Mutating a minibinder against a halobacterial GYD domain protein

The target was a GYD domain-containing protein from Halobacteria.

Target sequence: MPTYVTLWNFTPEGAKTVQDSPSNLDRVADRFQELGGELREYYLLMGQYDSVSICDFPDDQTAAQAVLSVLEEGNATAETLRGFTGEEFAKMVDDMA

Starting minibinder: SPEEGLSPEEIDELARLQKLVYFEKASQYGDDMSDEEIMAFREEAEQMTIEEARARLAELRAQ

All structures and binding effects described here were predicted by computation, and none was measured in a laboratory.

Round 1 made F23E/R42I in the starting binder, and with these in the sequence, predicted affinity was far lower. F23, on the first helix, had rested against the target's F10, V18 and L44. R42, on the second, had hydrogen-bonded to the target's N9 and the backbone of G47 and Q48, and formed a salt bridge with D50. The variant had no reliable bound model. Putting a charge in a greasy patch and removing a polar anchor could each have been costly.

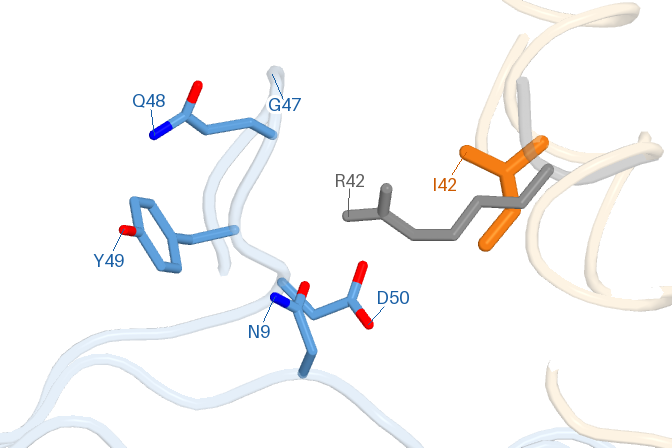
R42I laid onto the earlier design's pose near target N9, G47, Q48 and D50, with the old side chain gray, the new one orange and target residues blue. Here and below, any dashes link polar atoms that lie close in one sampled model; the text counts only contacts that most of the models share.

Round 2 tried A15K/R42M, and the bottom line was much poorer predicted binding. The binder's A15 had touched the target's M46, where a long, charged lysine may have been hard to fit. Methionine at 42 kept much of arginine's reach but could not replace its charge or hydrogen bonds. The complex could not be modelled with confidence.

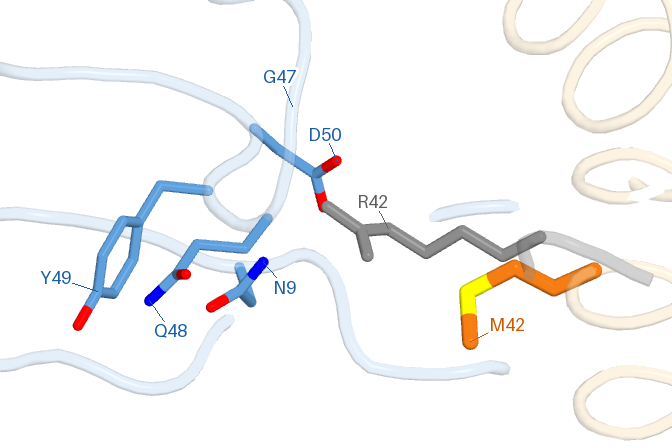
R42M beside target N9, G47, Q48 and D50.

For Q18V/E46R in round 3, the computed call was far worse. The binder's Q18 had only grazed the target's M46, while its E46 had lain against the target's G47. No dependable pose emerged. Arginine at 46 would sit one turn from the binder's R42 and might repel it, and valine favors helices less than glutamine does, so either mutation was suspect.

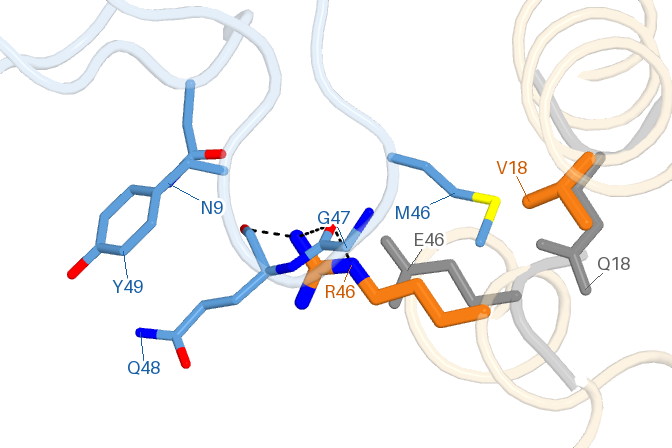
E46R and Q18V with target N9, M46, G47 and Q48.

Round 4 introduced D35N/M39L, and the predicted verdict was destabilizing for binding. Both positions, on the binder's second helix, leaned on the target's P12 before and after, and the binder's K19 gained contact with the target's M46. These contacts did not explain the decline, and the starting sequence remained the best design so far.

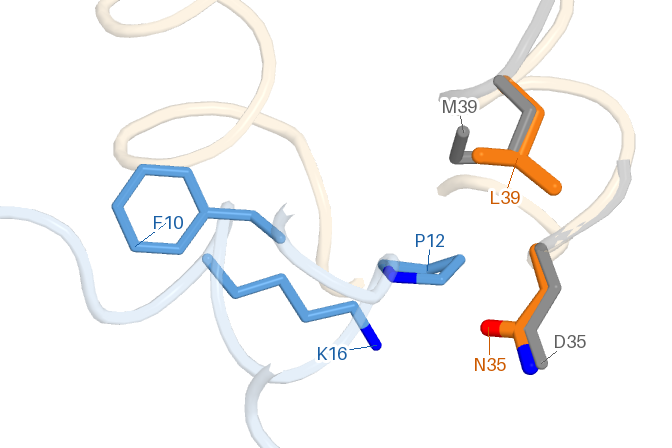
D35N and M39L near target F10, P12 and K16.

Once I38V/R42Q was in the sequence in round 5, expected affinity fell steeply, and no trustworthy complex was found. The binder's I38 had reached the target's P12 and K16, and valine is a carbon shorter. Glutamine at 42 could still donate hydrogen bonds but had no charge for the target's D50, which suggested that polarity alone might not be enough there.

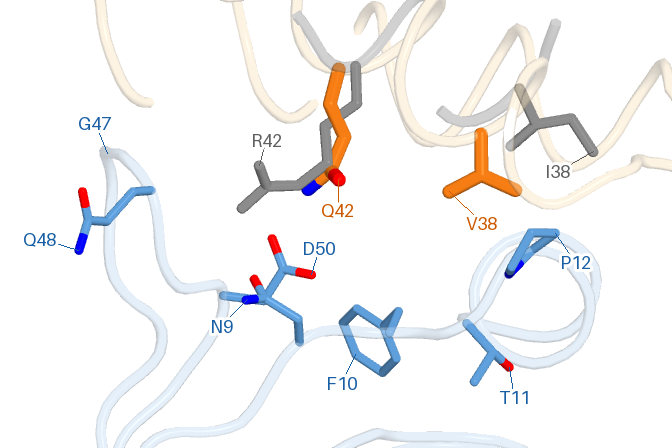
R42Q and I38V laid onto the earlier design's pose near target N9, P12, G47, Q48 and D50.

Round 6 made A15G/E46Q, and the upshot was improved predicted binding. Glycine at the binder's position 15 kept only faint contact with the target's M46, which the binder's K19 now touched. Where E46 had merely rested on the target's G47, Q46 hydrogen-bonded to its backbone. An amide can donate a hydrogen bond, which a charged carboxylate cannot, so this was a plausible source of the gain, though the glycine may have contributed. Both mutations were carried forward.

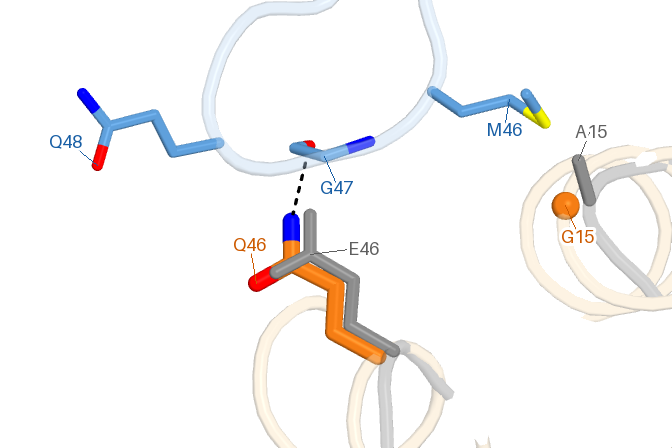
E46Q and A15G beside target M46, G47 and Q48.

K19R/D35I came in round 7, and the model's call was far worse than the best design so far. The binder's K19 had hydrogen-bonded to the backbone of the target's L45 and Y49, touched M46 and paired with D50. Arginine kept the charge but brought a broader tip. Isoleucine replaced D35, next to the target's P12, with a branched, greasy side chain. Without a credible pose, the two effects could not be separated.

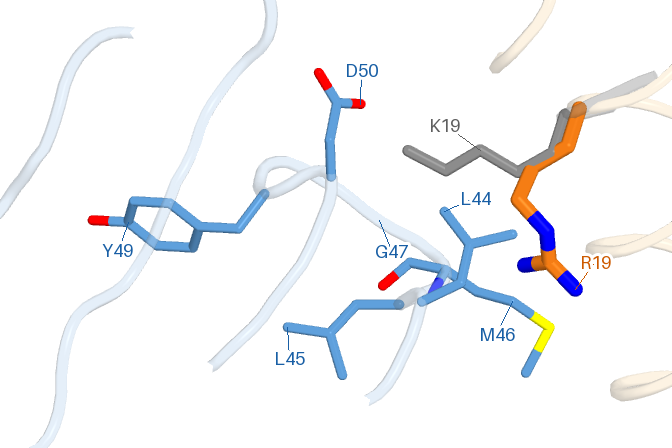
K19R laid onto the earlier design's pose among target L45, M46, Y49 and D50.

Round 8 tested Y22S/A26Y, which was predicted to destabilize binding severely. The binder's Y22 and A26, a turn apart on the first helix, had both contacted the target's A15. The variant had no convincing bound structure. Moving the aromatic ring along the helix may have left a gap at 22 while crowding 26.

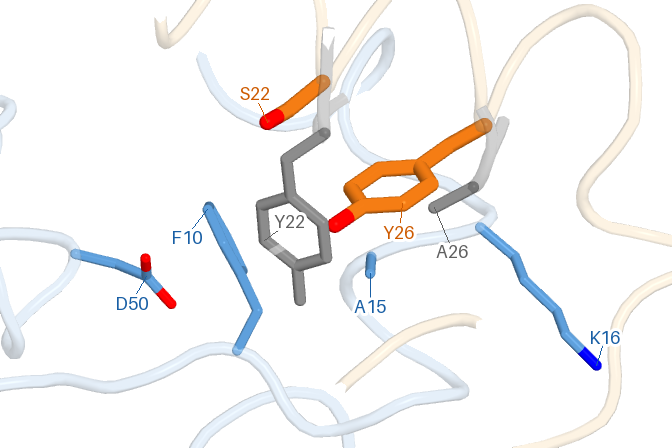
A26Y and Y22S near target F10, A15, K16 and D50.

With R16M/F23Y in round 9, predicted affinity was essentially unchanged. The binder's position 16 only brushed the target's M46 either way. Y23 kept the ring's contacts with the target's F10, V18 and L44, and also reached D50 and hydrogen-bonded to it. Meanwhile the binder's K19 gained a hydrogen bond to the target's G47 backbone, and Q46 lost its own. Gains and losses may have cancelled, and neither mutation was kept.

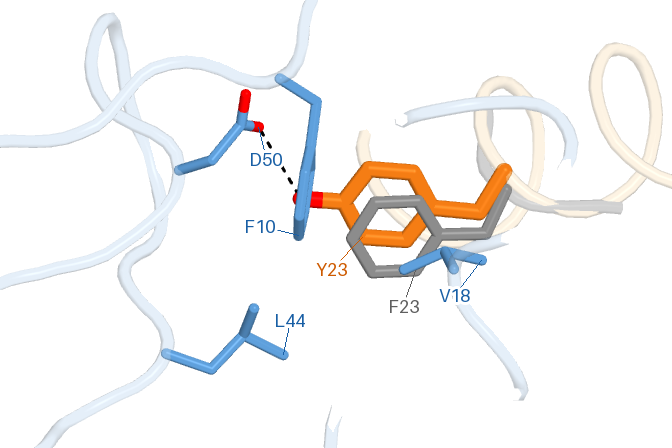
F23Y with target F10, V18, L44 and D50.

Round 10 combined D35I/R42S, and it came down to much poorer predicted binding, with no reliable pose. Serine was uncharged and too short to take over the links from the binder's R42 to the target's N9, Q48 and D50. D35I, beside the target's P12, had also been part of the steep decline in round 7, so it could have shared the blame.

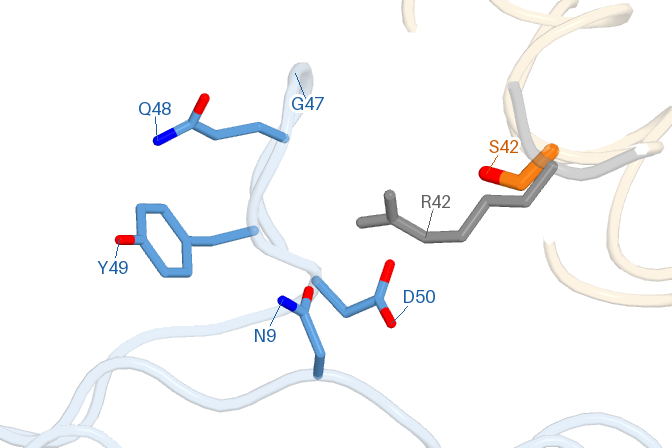
R42S laid onto the earlier design's pose near target N9, Q48 and D50.

For R16L/S27V in round 11, the computed call was better. Both positions lay at the margin of the interface. Before and after, the binder's residue 16 skimmed the target's M46, and residue 27 skimmed the target's A15, K16, V18 and Q19. The binder's K19 gained a hydrogen bond to the target's G47 backbone, but that had also appeared in round 9 without a net benefit. Greasier side chains may have suited these edges, although the contacts gave no clear explanation. This became the best design so far.

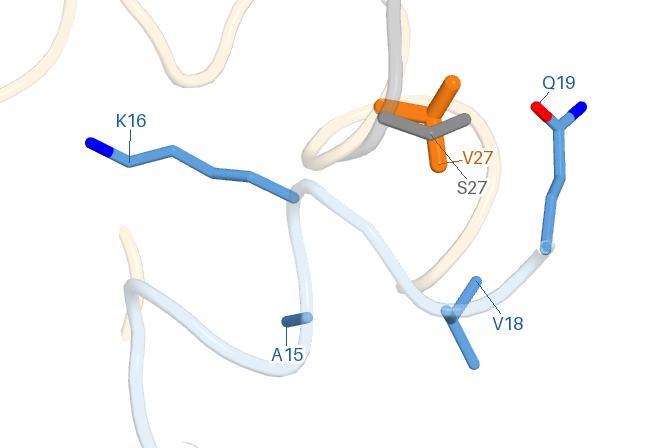
S27V beside target A15, K16, V18 and Q19.

Round 12 added Y22W/R56F, and the predicted verdict was stabilizing for binding. The binder's Y22 had rested on the target's A15, and W22 reached F10 as well. The binder's A26 gained contact with the target's K16, while K19 lost its contact with M46. Position 56, on the third helix, made no lasting contact with the target in either form. The larger ring covering more hydrophobic surface was the likelier explanation, though an indirect effect of F56 could not be excluded. Both mutations were carried forward.

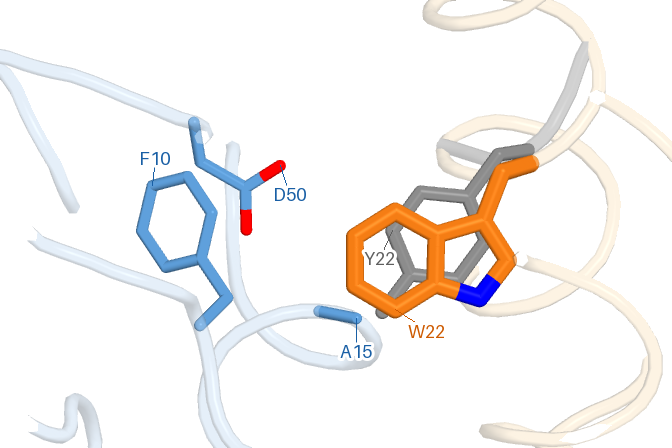
Y22W near target F10, A15 and D50.

Once round 13 put L16I/G30L into the sequence, expected affinity was far lower, and the binder could not be placed confidently. Its L16 and G30 had made only glancing contact with the target's M46 and K16, respectively, so lost contacts explained little. Leucine may have been too bulky for the space at 30, or isoleucine, branched close to the backbone, may have suited the helix less well.

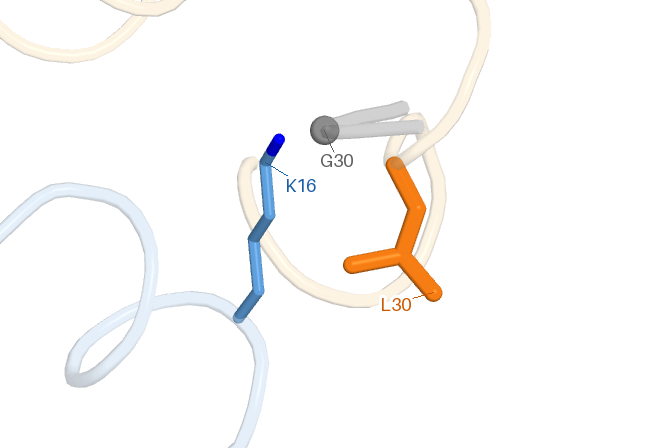
G30L beside target K16.

Round 14 made K19E/A26K, and the bottom line was much weaker predicted binding, with no dependable bound model. The binder's K19 had hydrogen-bonded to the backbone of the target's G47 and Y49 and formed a salt bridge with D50, which glutamate would repel. A26 had sat against the target's A15 and K16, so lysine there added both bulk and a like charge. Either mismatch could have been enough.

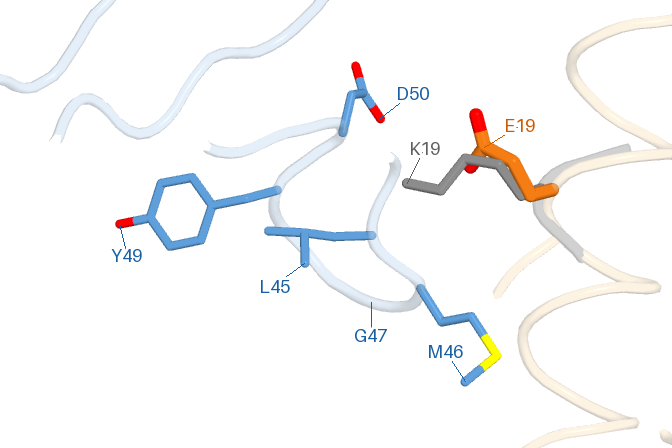
K19E laid onto the earlier design's pose near target G47, Y49 and D50.

Round 15 tried A26E/I38V, and the model judged it far worse. The binder's E26 still touched the target's A15 and K16 but formed no salt bridge. V38 kept the target's P12 and lost K16, and the binder's D31 lost its salt bridge to that lysine. New contacts, from the binder's D12 to the target's M46 and from the G30 backbone to K16, evidently did not compensate. The arrangement around the target's K16 seemed sensitive, and every larger residue tried at 26 had now accompanied a steep decline.

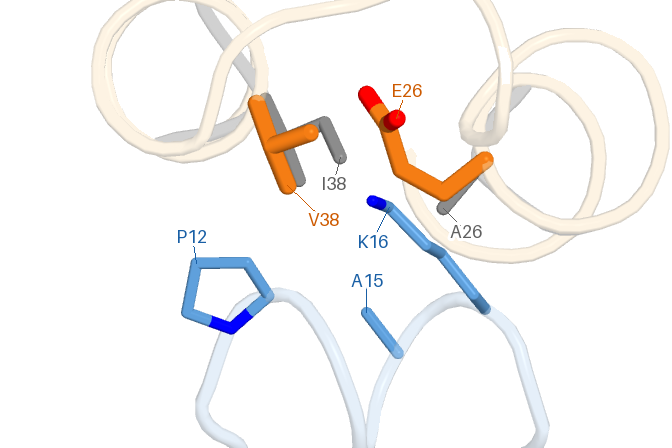
A26E and I38V with target P12, A15 and K16.

D12E/K19R, in round 16, was predicted to destabilize binding. The binder's D12 had grazed the target's M46, whereas E12 made no persistent contact. R19 kept the salt bridge to the target's D50 and the hydrogen bond to Y49, traded the G47 backbone for that of L45, and lay against L44, M46 and D50. Elsewhere the binder's Q18, W22 and R42 gained contacts, while A26 lost the target's K16. More contacts did not mean a better design, and the cause remained unclear, though both variants with K19R had fared worse.

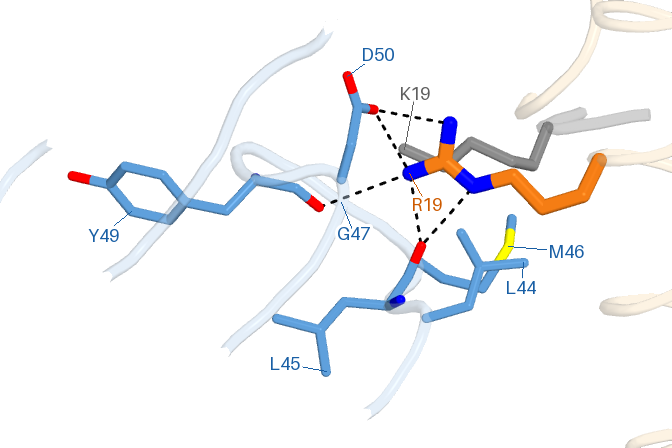
K19R among target L44, L45, M46, G47, Y49 and D50.

With G15R/R42Y in round 17, predicted affinity dropped sharply. The binder's R15 only brushed the target's M46 and G47. Y42 skimmed the target's G47 and Q48, without arginine's hydrogen bonds to N9 and Q48 or its salt bridge to D50, and the binder's Q46 lost its hydrogen bond to G47. The binder's D12, L16 and K19 settled against the target's M46, but that packing apparently could not replace the polar network.

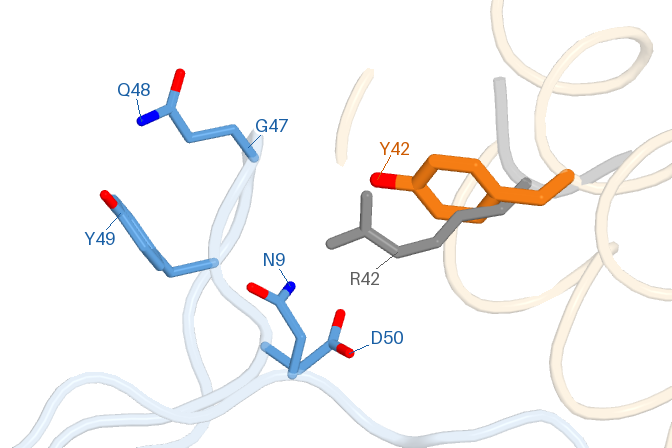
R42Y near target N9, G47, Q48 and D50.

Round 18 made K19I/F23L, and the upshot was far poorer predicted binding. The binder's I19 lay against the target's L44 and M46 but gave up lysine's backbone hydrogen bonds and salt bridge. L23 touched the target's A15 and V18 but no longer F10 or L44. The binder's R42 also lost its hydrogen bond to the target's N9, despite small gains for W22, R42 and Q46 elsewhere. Losing the charge and losing the ring probably both mattered.

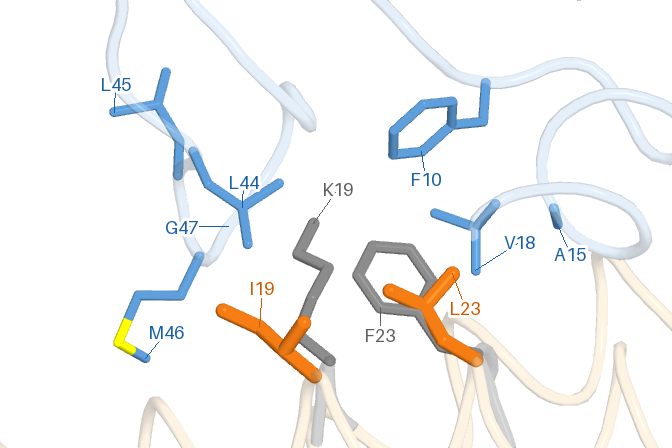
K19I and F23L near target F10, A15, V18, L44 and M46.

The best design overall came from round 12 and carried A15G/R16L/Y22W/S27V/E46Q/R56F. It was predicted to bind far better than the starting design, with a confidently modelled interface.

Final sequence: SPEEGLSPEEIDELGLLQKLVWFEKAVQYGDDMSDEEIMAFREEAQQMTIEEARAFLAELRAQ

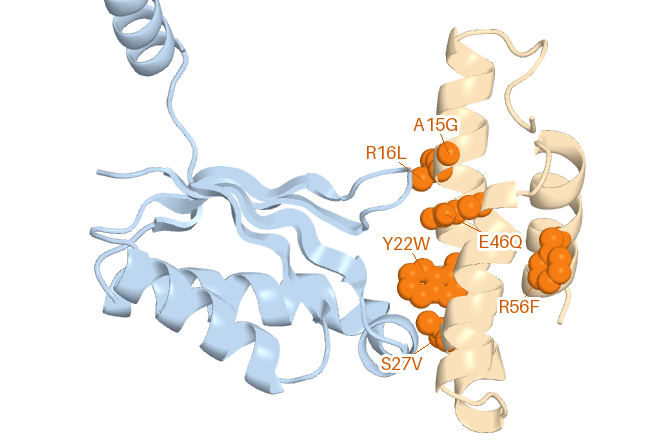
The final complex, with the target pale blue, the binder pale orange and side chains that differ from the start as orange spheres.

Since mutations came in pairs, the preferences at single positions were inferences. The predictions favored a binder with K19 and R42, whose positive tips paired with the target's D50 and hydrogen-bonded to its G47 to Y49 loop, with R42 also reaching N9. Every variant replacing either did worse, even with arginine at 19. A neutral amide at binder position 46 suited the backbone of the same loop.

They also favored aromatic rings over the target's hydrophobic patch: W22 on F10 and A15, and F23 on F10, V18 and L44, with tyrosine apparently tolerated at 23. Small residues were preferred at binder positions 15, 26 and 30, and leucine and valine suited the edges at 16 and 27. The binder's D35, I38 and M39 were best left around the target's P12, and D31 paired with its K16. The changes to avoid, by these predictions, were removing or reversing the charges facing the target's D50, shrinking the rings or I38, making 35 greasy, and crowding the target's A15 and K16.